Biochemist: The target is a DUF86 domain-containing protein from Dictyoglomus, possibly just one domain of it: MIVKDRVKKLEEIINTLEELKNRFSLEDIKRNKITQWALKYGIYLCITGIGEIACGIIDERKLGNAKNYKECIALLGDNNILDKSSVEKLISYINIREMLKRSYIDVDLEKLYLLTEKLDFFKDLISKFKNFV

The starting binder is a nanobody, numbered sequentially along its chain: QVQLQESGGGLVQAGGSLRVSCAASGRDFDLYTIAWFRQAPGKEREFLAAMNFIADTDYGDSVRGRFTISRDYAKNSVDLQLDGLRPEDTAVYYCAASKSARISRLSEAYDYWGQGTQVTVSS

Folding the sequences together gives this model.
């Protein structure tokens, strides 16, 4: 899958998360297990999509060797594609993704819901990634 | 439960730099909101900076542009880089933690506190 296709898929995931946020409050989600799954998996897919795009850019542009999403993000920072603040935020998001893999049921819903308040950051990131498609 | 330990304090000349670190013992430190405060003798605690679990930050107005908060995942610490130090920055620097994801400038919002580290800035 080329970077352009991954960017399009990520946009769809972000739009779905935005719909979830607009339709359901945190209190609604706490009462409904189906929306909890949608929130958890939507966040997981969003961060995964960002990591896949970052690594795709690194590979296509031959910007270094990376073994995981964190290394791909760091290389984008080293190459001045992402600023230091964005790199730090994305590293923190990847840590959340790793936690979701290990403790699927026990993830703090309030913290995951807060990530849906950061969708503008993800949209801005997509705009930067589109410069490399 | 988290226990916090500050380090990196000391004596520095005006205009100098210093890095203070907040190390944690305990699980899930990455999920905490970590804040730095300071307190000079005879003054109230002053909010300096905070960072939450997704690297949102806030800075006190008196230190914006001079101090930088960052997280070191390898050391399980939250550090405060102190640049352009002035004699009025002399204080005990405290690390504090909250399980809340919302950053607050109010000391009452933080449940866990370190013992503090002394920073002294000479003329």

How does it sit?

Structural biologist: All structures and outcomes here are computed predictions, with nothing measured in a lab. The nanobody lies against a largely helical face. In CDR2, Phe53 and Ile54 rest on hydrophobic patches, Ala55 touches the target's Glu88 and Lys89, and Asp56 forms salt bridges with Lys89 and Lys118. Leu31 of CDR1 meets the target's Met99 and Lys111, and framework Tyr73 meets Ile91 and Asn95. In CDR3, Lys99 makes a backbone hydrogen bond with the target's Lys111, and Arg102 pairs with Glu117.

Biochemist: With that as the reference, what does Leu31Thr/Ile54Val/Asp56Gly do?

Structural biologist: It comes out far behind in the prediction, with no reliable placement on the target. Two hydrophobic side chains shrink and the carboxylate serving two target lysines disappears, but their effects cannot be separated.

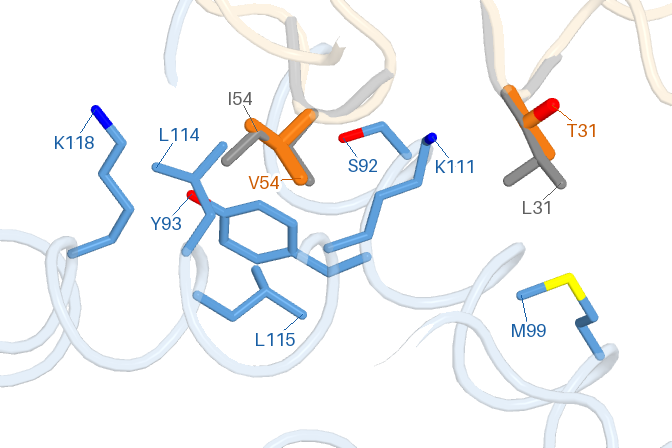
Ile54Val and Leu31Thr overlaid on the earlier pose near the target's Tyr93, Met99 and Leu114, with old side chains gray, new ones orange and target residues blue. Only one of the repeated predictions is pictured each time, with dashes for its possible hydrogen bonds; only those that persist from model to model count as bonds in the text.

Biochemist: And Phe53Thr/Lys99Gly/Arg102Met?

Structural biologist: That scores far below the reference, and the pose becomes uncertain. The mutant gives up the ring against the target's Ile96, Lys111 and Leu114, a CDR3 lysine, and the charge facing Glu117. Any of these could matter.

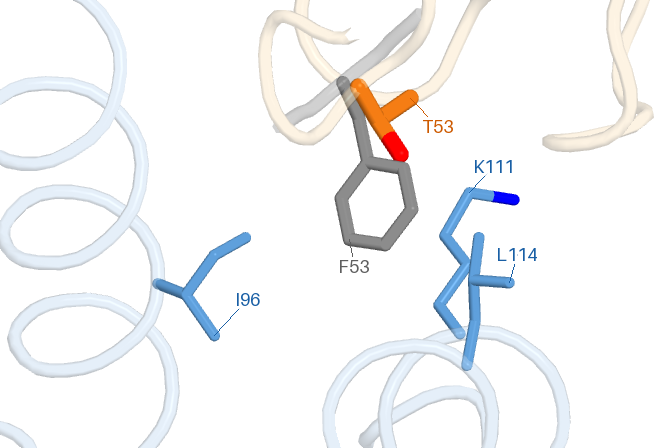
Phe53Thr overlaid on the earlier pose, with the target's Ile96, Lys111 and Leu114.

Biochemist: What about Ser100Arg, in CDR3?

Structural biologist: It comes out ahead and becomes the reference. Neither serine nor arginine touches the target consistently, although neighboring Ala101 now rests against the target's Glu110. The benefit may be indirect; the contacts do not settle it.

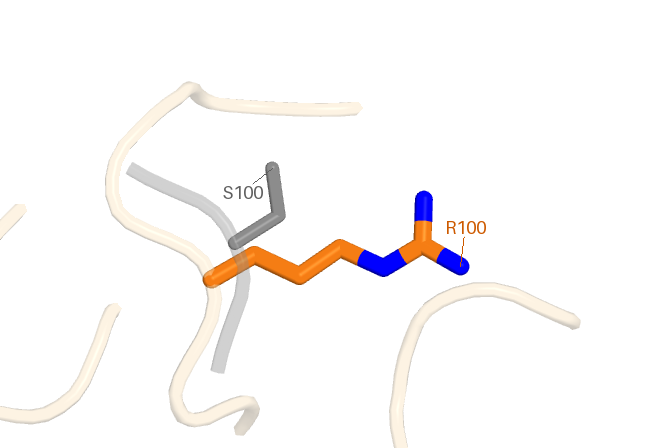
Ser100Arg, with no target residue close enough to draw.

Biochemist: How does Thr57Lys fare on top of that?

Structural biologist: The mutant scores above the reference and replaces it. Threonine had no lasting contact, whereas the longer, positive lysine reaches the target's Glu88. That salt bridge seems to outweigh the loss of two backbone hydrogen bonds, from Ile54 to the target's Ser92 and from Ala55 to Lys89.

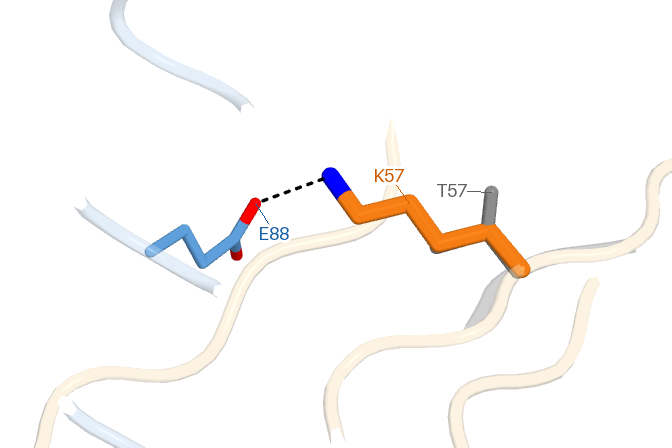
Thr57Lys beside the target's Glu88.

Biochemist: What happens with Asp30His, in CDR1?

Structural biologist: It comes out about level, so Asp30 stays. Aspartate only grazed the target's Asn95, and histidine leans on Met99. An extra contact, apparently at the rim, need not improve the prediction.

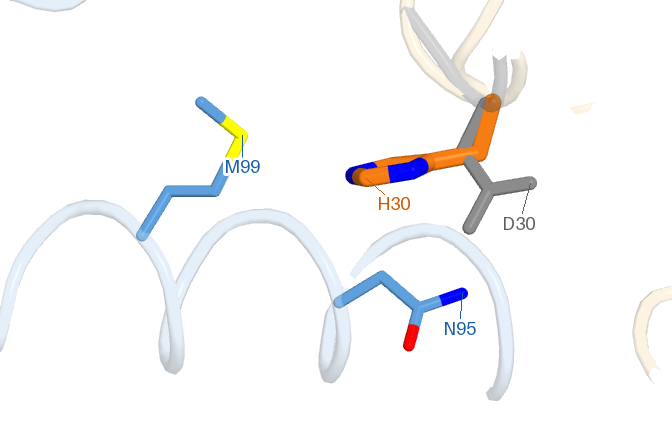
Asp30His with the target's Asn95 and Met99.

Biochemist: And Asp30Asn/Ile54Phe/Ala55Thr?

Structural biologist: This one falls far behind, without a dependable pose. Ile54 sat among the target's Tyr93, Leu114, Leu115 and Lys118, and Ala55 against Glu88 and Lys89. Enlarging both could crowd CDR2, though no single substitution can be blamed.

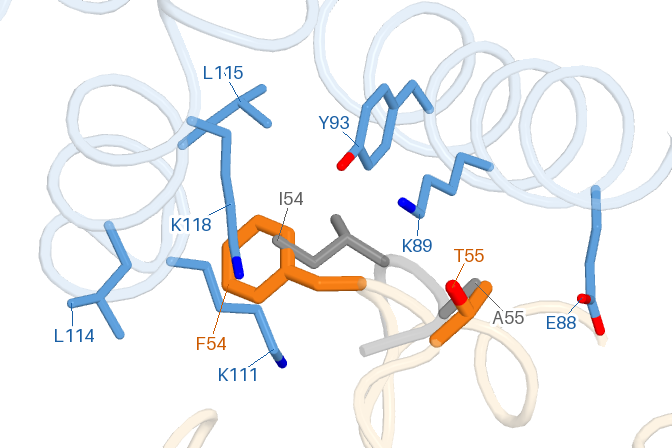
Ile54Phe and Ala55Thr with the target's Glu88, Lys89, Tyr93 and Leu114.

Biochemist: What does Arg102Pro do?

Structural biologist: It scores below the reference. Proline cannot replace the salt bridge to the target's Glu117 and may also constrain CDR3, where Ala101 loses touch with the target's Lys111. New contacts from the binder's Asp30, Leu31 and Tyr73 apparently do not compensate.

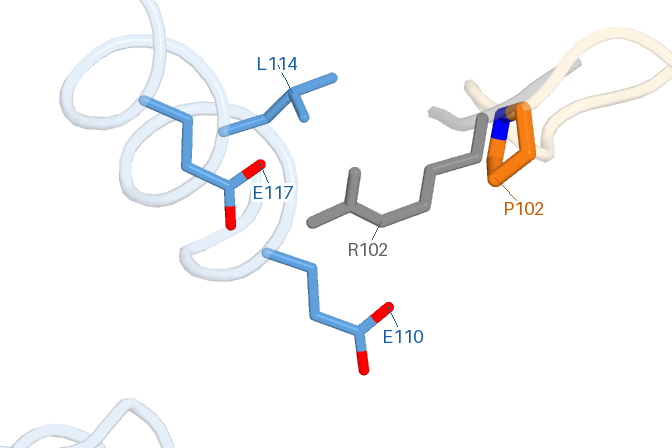
Arg102Pro with the target's Glu110, Leu114 and Glu117.

Biochemist: How about Met51Tyr, in CDR2?

Structural biologist: The prediction is essentially unchanged, and Met51 is retained. Tyrosine keeps methionine's contact with the target's Glu88 and adds a hydrogen bond to it, while Ile54 regains its backbone bond to Ser92. The contacts leave unexplained why this brings no gain.

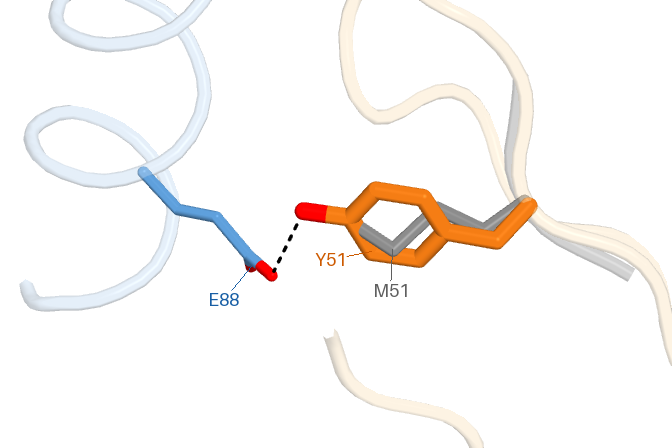
Met51Tyr beside the target's Glu88.

Biochemist: And Phe53Leu?

Structural biologist: It comes out behind. Leucine still touches the target's Ile96 and Lys111 but no longer reaches Leu114. Being hydrophobic seems insufficient here; the broader ring probably serves to span the patch.

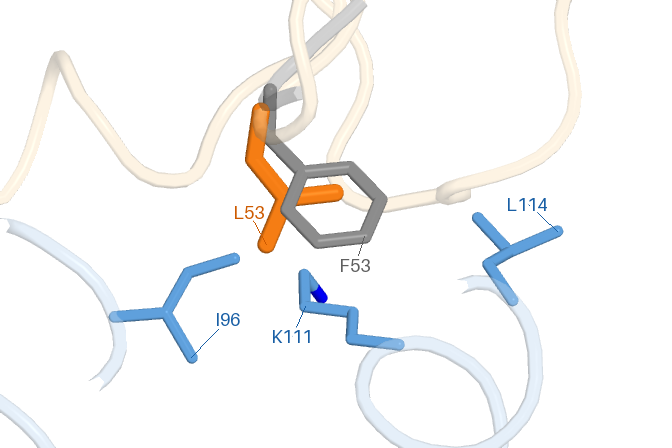
Phe53Leu with the target's Ile96, Lys111 and Leu114.

Biochemist: What comes of Ile54Leu/Ala55Leu/Arg102Pro?

Structural biologist: It scores far below the reference, with no clear docking position. The proline, already unfavorable alone, removes the partner of the target's Glu117. Altered branching at 54 and extra bulk at 55 may add to the cost, but neither is isolated.

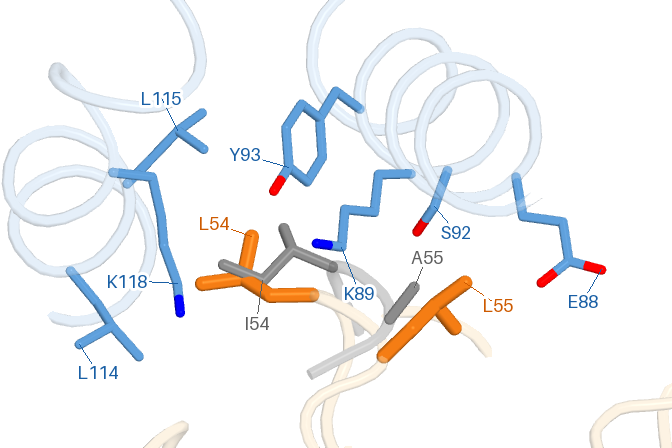
Ile54Leu and Ala55Leu with the target's Glu88, Lys89, Tyr93 and Leu114.

Biochemist: What about Ile54Gln alone?

Structural biologist: That lands far behind in the prediction. Glutamine still touches the target's Tyr93, Leu115 and Lys118, but loses Leu114. A polar amide is probably a poor match for this largely hydrophobic pocket.

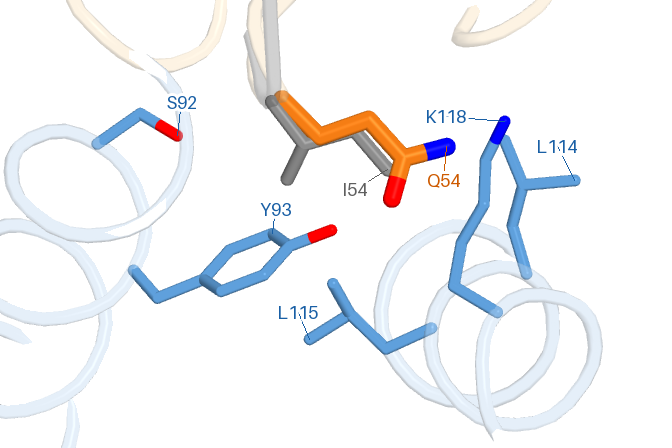
Ile54Gln with the target's Tyr93, Leu114, Leu115 and Lys118.

Biochemist: And Ile54Tyr?

Structural biologist: It also scores far below the reference. Tyrosine reaches the target's Ile96 and Lys111, even hydrogen bonding to the latter's backbone. Yet both it and Phe53 lose the target's Leu114, and Ala101 loses Lys111. Together with glutamine, this suggests the pocket favors a compact nonpolar shape that lets its neighbors settle.

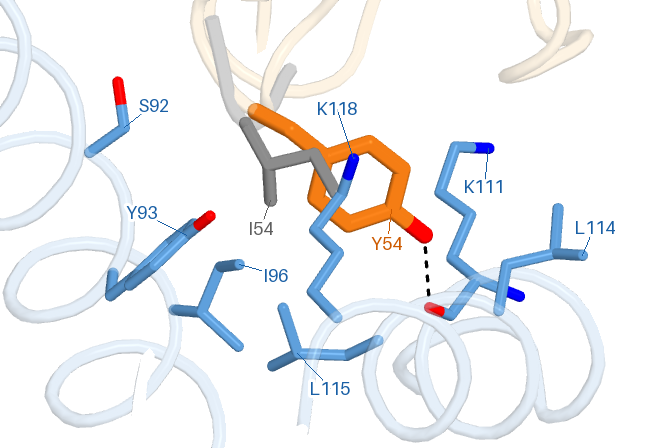
Ile54Tyr with the target's Tyr93, Ile96, Lys111 and Leu114.

Biochemist: How does Leu31Phe/Ile34Val/Ala55Ser do?

Structural biologist: It comes out ahead, and all three substitutions join the reference. Phe31 keeps leucine's contact with the target's Met99, adds Asn95 and Ile96, and meets Lys111 through a backbone hydrogen bond. Ser55 stays against Glu88 and Lys89 and adds a hydrogen bond to Ser92. Ile54 recovers its backbone bond to Ser92, while Met51 leaves Glu88. Position 34 has no steady contact either way. Broader packing and a small polar group are plausible contributors, but the credit belongs to the set.

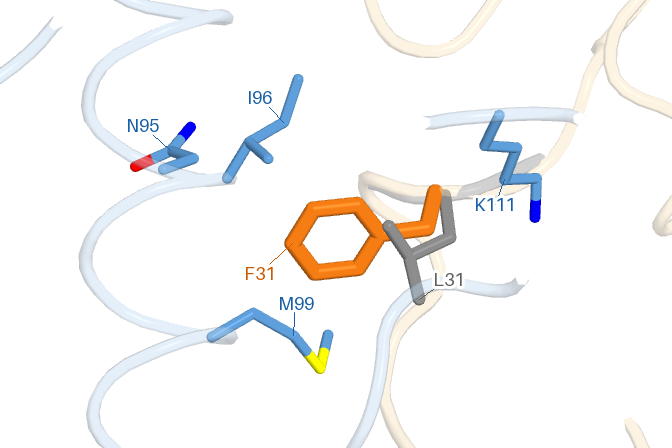
Leu31Phe with the target's Asn95, Ile96, Met99 and Lys111.

Biochemist: From there, what does Ser55Phe do?

Structural biologist: It drops far behind, and no convincing pose emerges. The hydroxyl that bonded to the target's Ser92 is gone, but alanine managed without one, so the likelier problem is fitting a ring against Glu88 and Lys89.

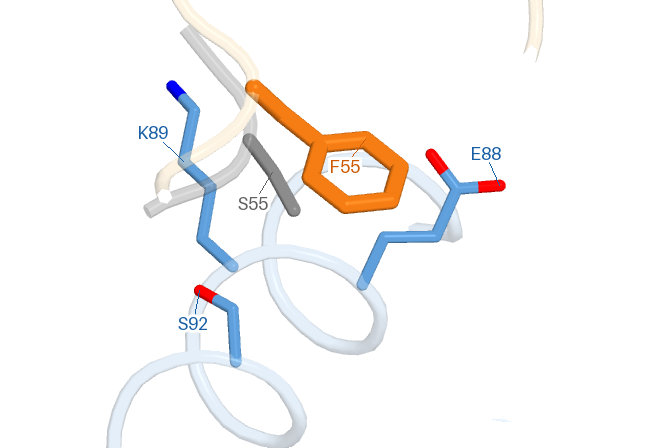
Ser55Phe with the target's Glu88, Lys89 and Ser92.

Biochemist: And Asp28Ile/Phe53Tyr/Asp56Ser?

Structural biologist: The mutant scores far below the reference and cannot be placed reliably. Asp28 only brushed the target's Arg102. Tyrosine brings a hydroxyl to the patch around the target's Ile96 and Leu114, and serine removes the charge paired with Lys118. This mutant cannot tell those effects apart.

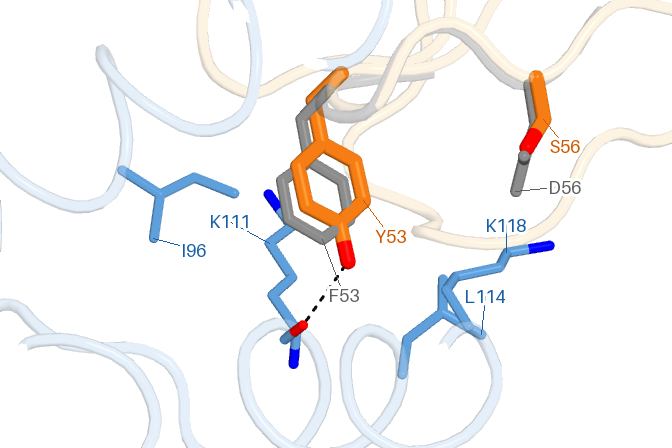
Phe53Tyr and Asp56Ser with the target's Ile96, Lys111, Leu114 and Lys118.

Biochemist: What about Ser55Leu?

Structural biologist: It comes out behind. Leucine touches the target's Glu88 and Ser92 but loses Lys89 and serine's hydrogen bond. The backbone bonds from Phe31 and Ile54 also go, as does Lys57's salt bridge, although Asp28 gains one with the target's Arg102. Extra bulk appears to shift the binder, consistent with the phenylalanine result.

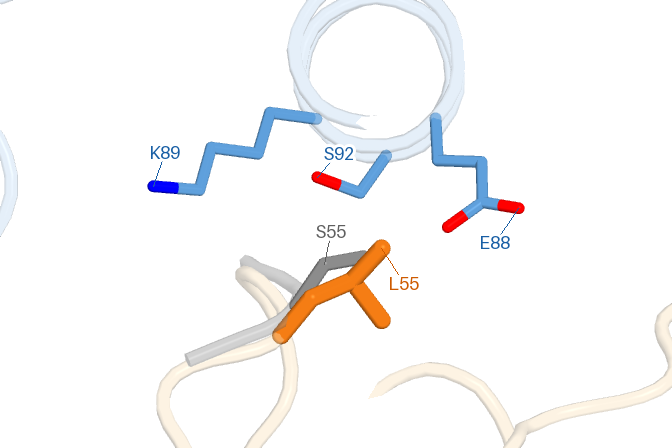
Ser55Leu with the target's Glu88, Lys89 and Ser92.

Biochemist: How does Asp56Ser fare by itself?

Structural biologist: It scores far below the reference. The salt bridge with the target's Lys118 dwindles to a glancing contact, though the binder's Arg102 now touches Leu114. A short, neutral side chain seems unable to stand in for the carboxylate, which could be enough to explain the triple mutant containing it.

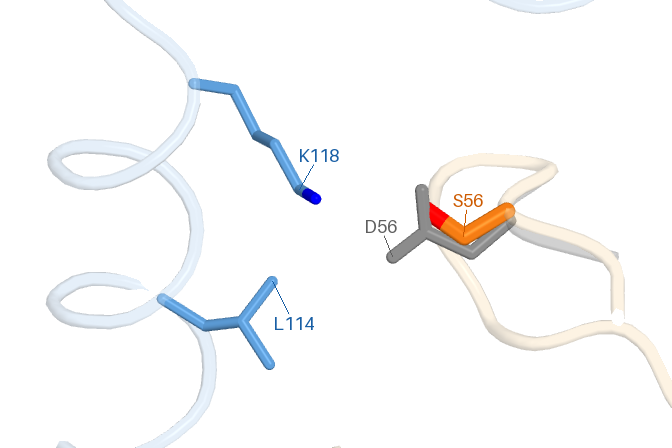
Asp56Ser with the target's Leu114 and Lys118.

Biochemist: And Asn52Trp/Ser55Trp/Asp56Ser?

Structural biologist: That comes out far behind, with its pose unresolved. It combines the loss of the salt bridge to the target's Lys118 with a very large ring at the apparently tight position 55. Asn52 barely reached the target's Leu114, and the effect of tryptophan there is not isolated.

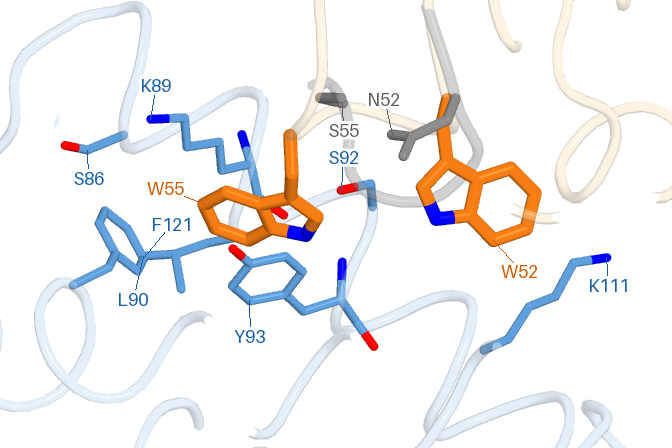
Ser55Trp and Asn52Trp overlaid on the earlier pose, with the target's Lys89, Ser92, Tyr93 and Lys111.

Biochemist: Which design is best overall?

Structural biologist: The one carrying Leu31Phe/Ile34Val/Ala55Ser/Thr57Lys/Ser100Arg. It scores far above the start, with a confidently predicted interface, although real binding is unknown. Its sequence is: QVQLQESGGGLVQAGGSLRVSCAASGRDFDFYTVAWFRQAPGKEREFLAAMNFISDKDYGDSVRGRFTISRDYAKNSVDLQLDGLRPEDTAVYYCAASKRARISRLSEAYDYWGQGTQVTVSS

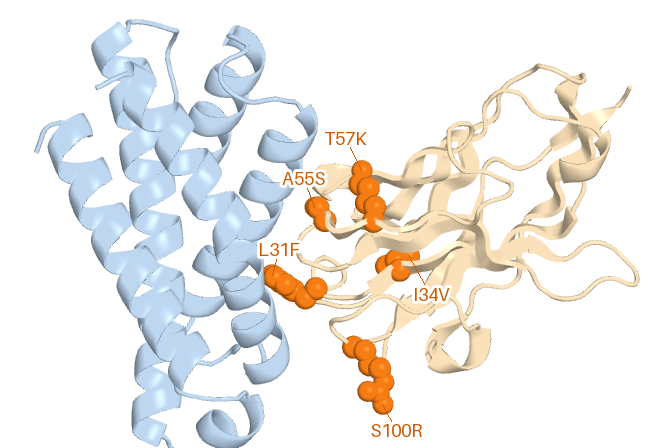
The whole final complex, with the target pale blue, the binder pale orange and side chains that differ from the start as orange spheres.

Biochemist: So what does this target want from a binder?

Structural biologist: The predictions favor a closely fitted hydrophobic center in CDR2. Phenylalanine at 53 spans the target's Ile96, Lys111 and Leu114, and isoleucine at 54 fits among Tyr93, Leu114, Leu115 and Lys118. Position 55 should be small, either alanine or a serine that can bond to the target's Ser92.

Around that center they favor complementary charges: Asp56 for the target's Lys118, Lys57 for Glu88, and Arg102 for Glu117. Arg100 is favored without a steady contact of its own. Phe31 covers the target's Asn95, Ile96 and Met99, though it is supported only together with Val34 and Ser55.

They disfavor shrinking 53 to leucine, glutamine or tyrosine at 54, bulk at 55, removing the charge at 56, and proline at 102. Added contacts at 30 and 51 bring no predicted gain, so fit and charge pairing seem to matter more than simply touching more of the target.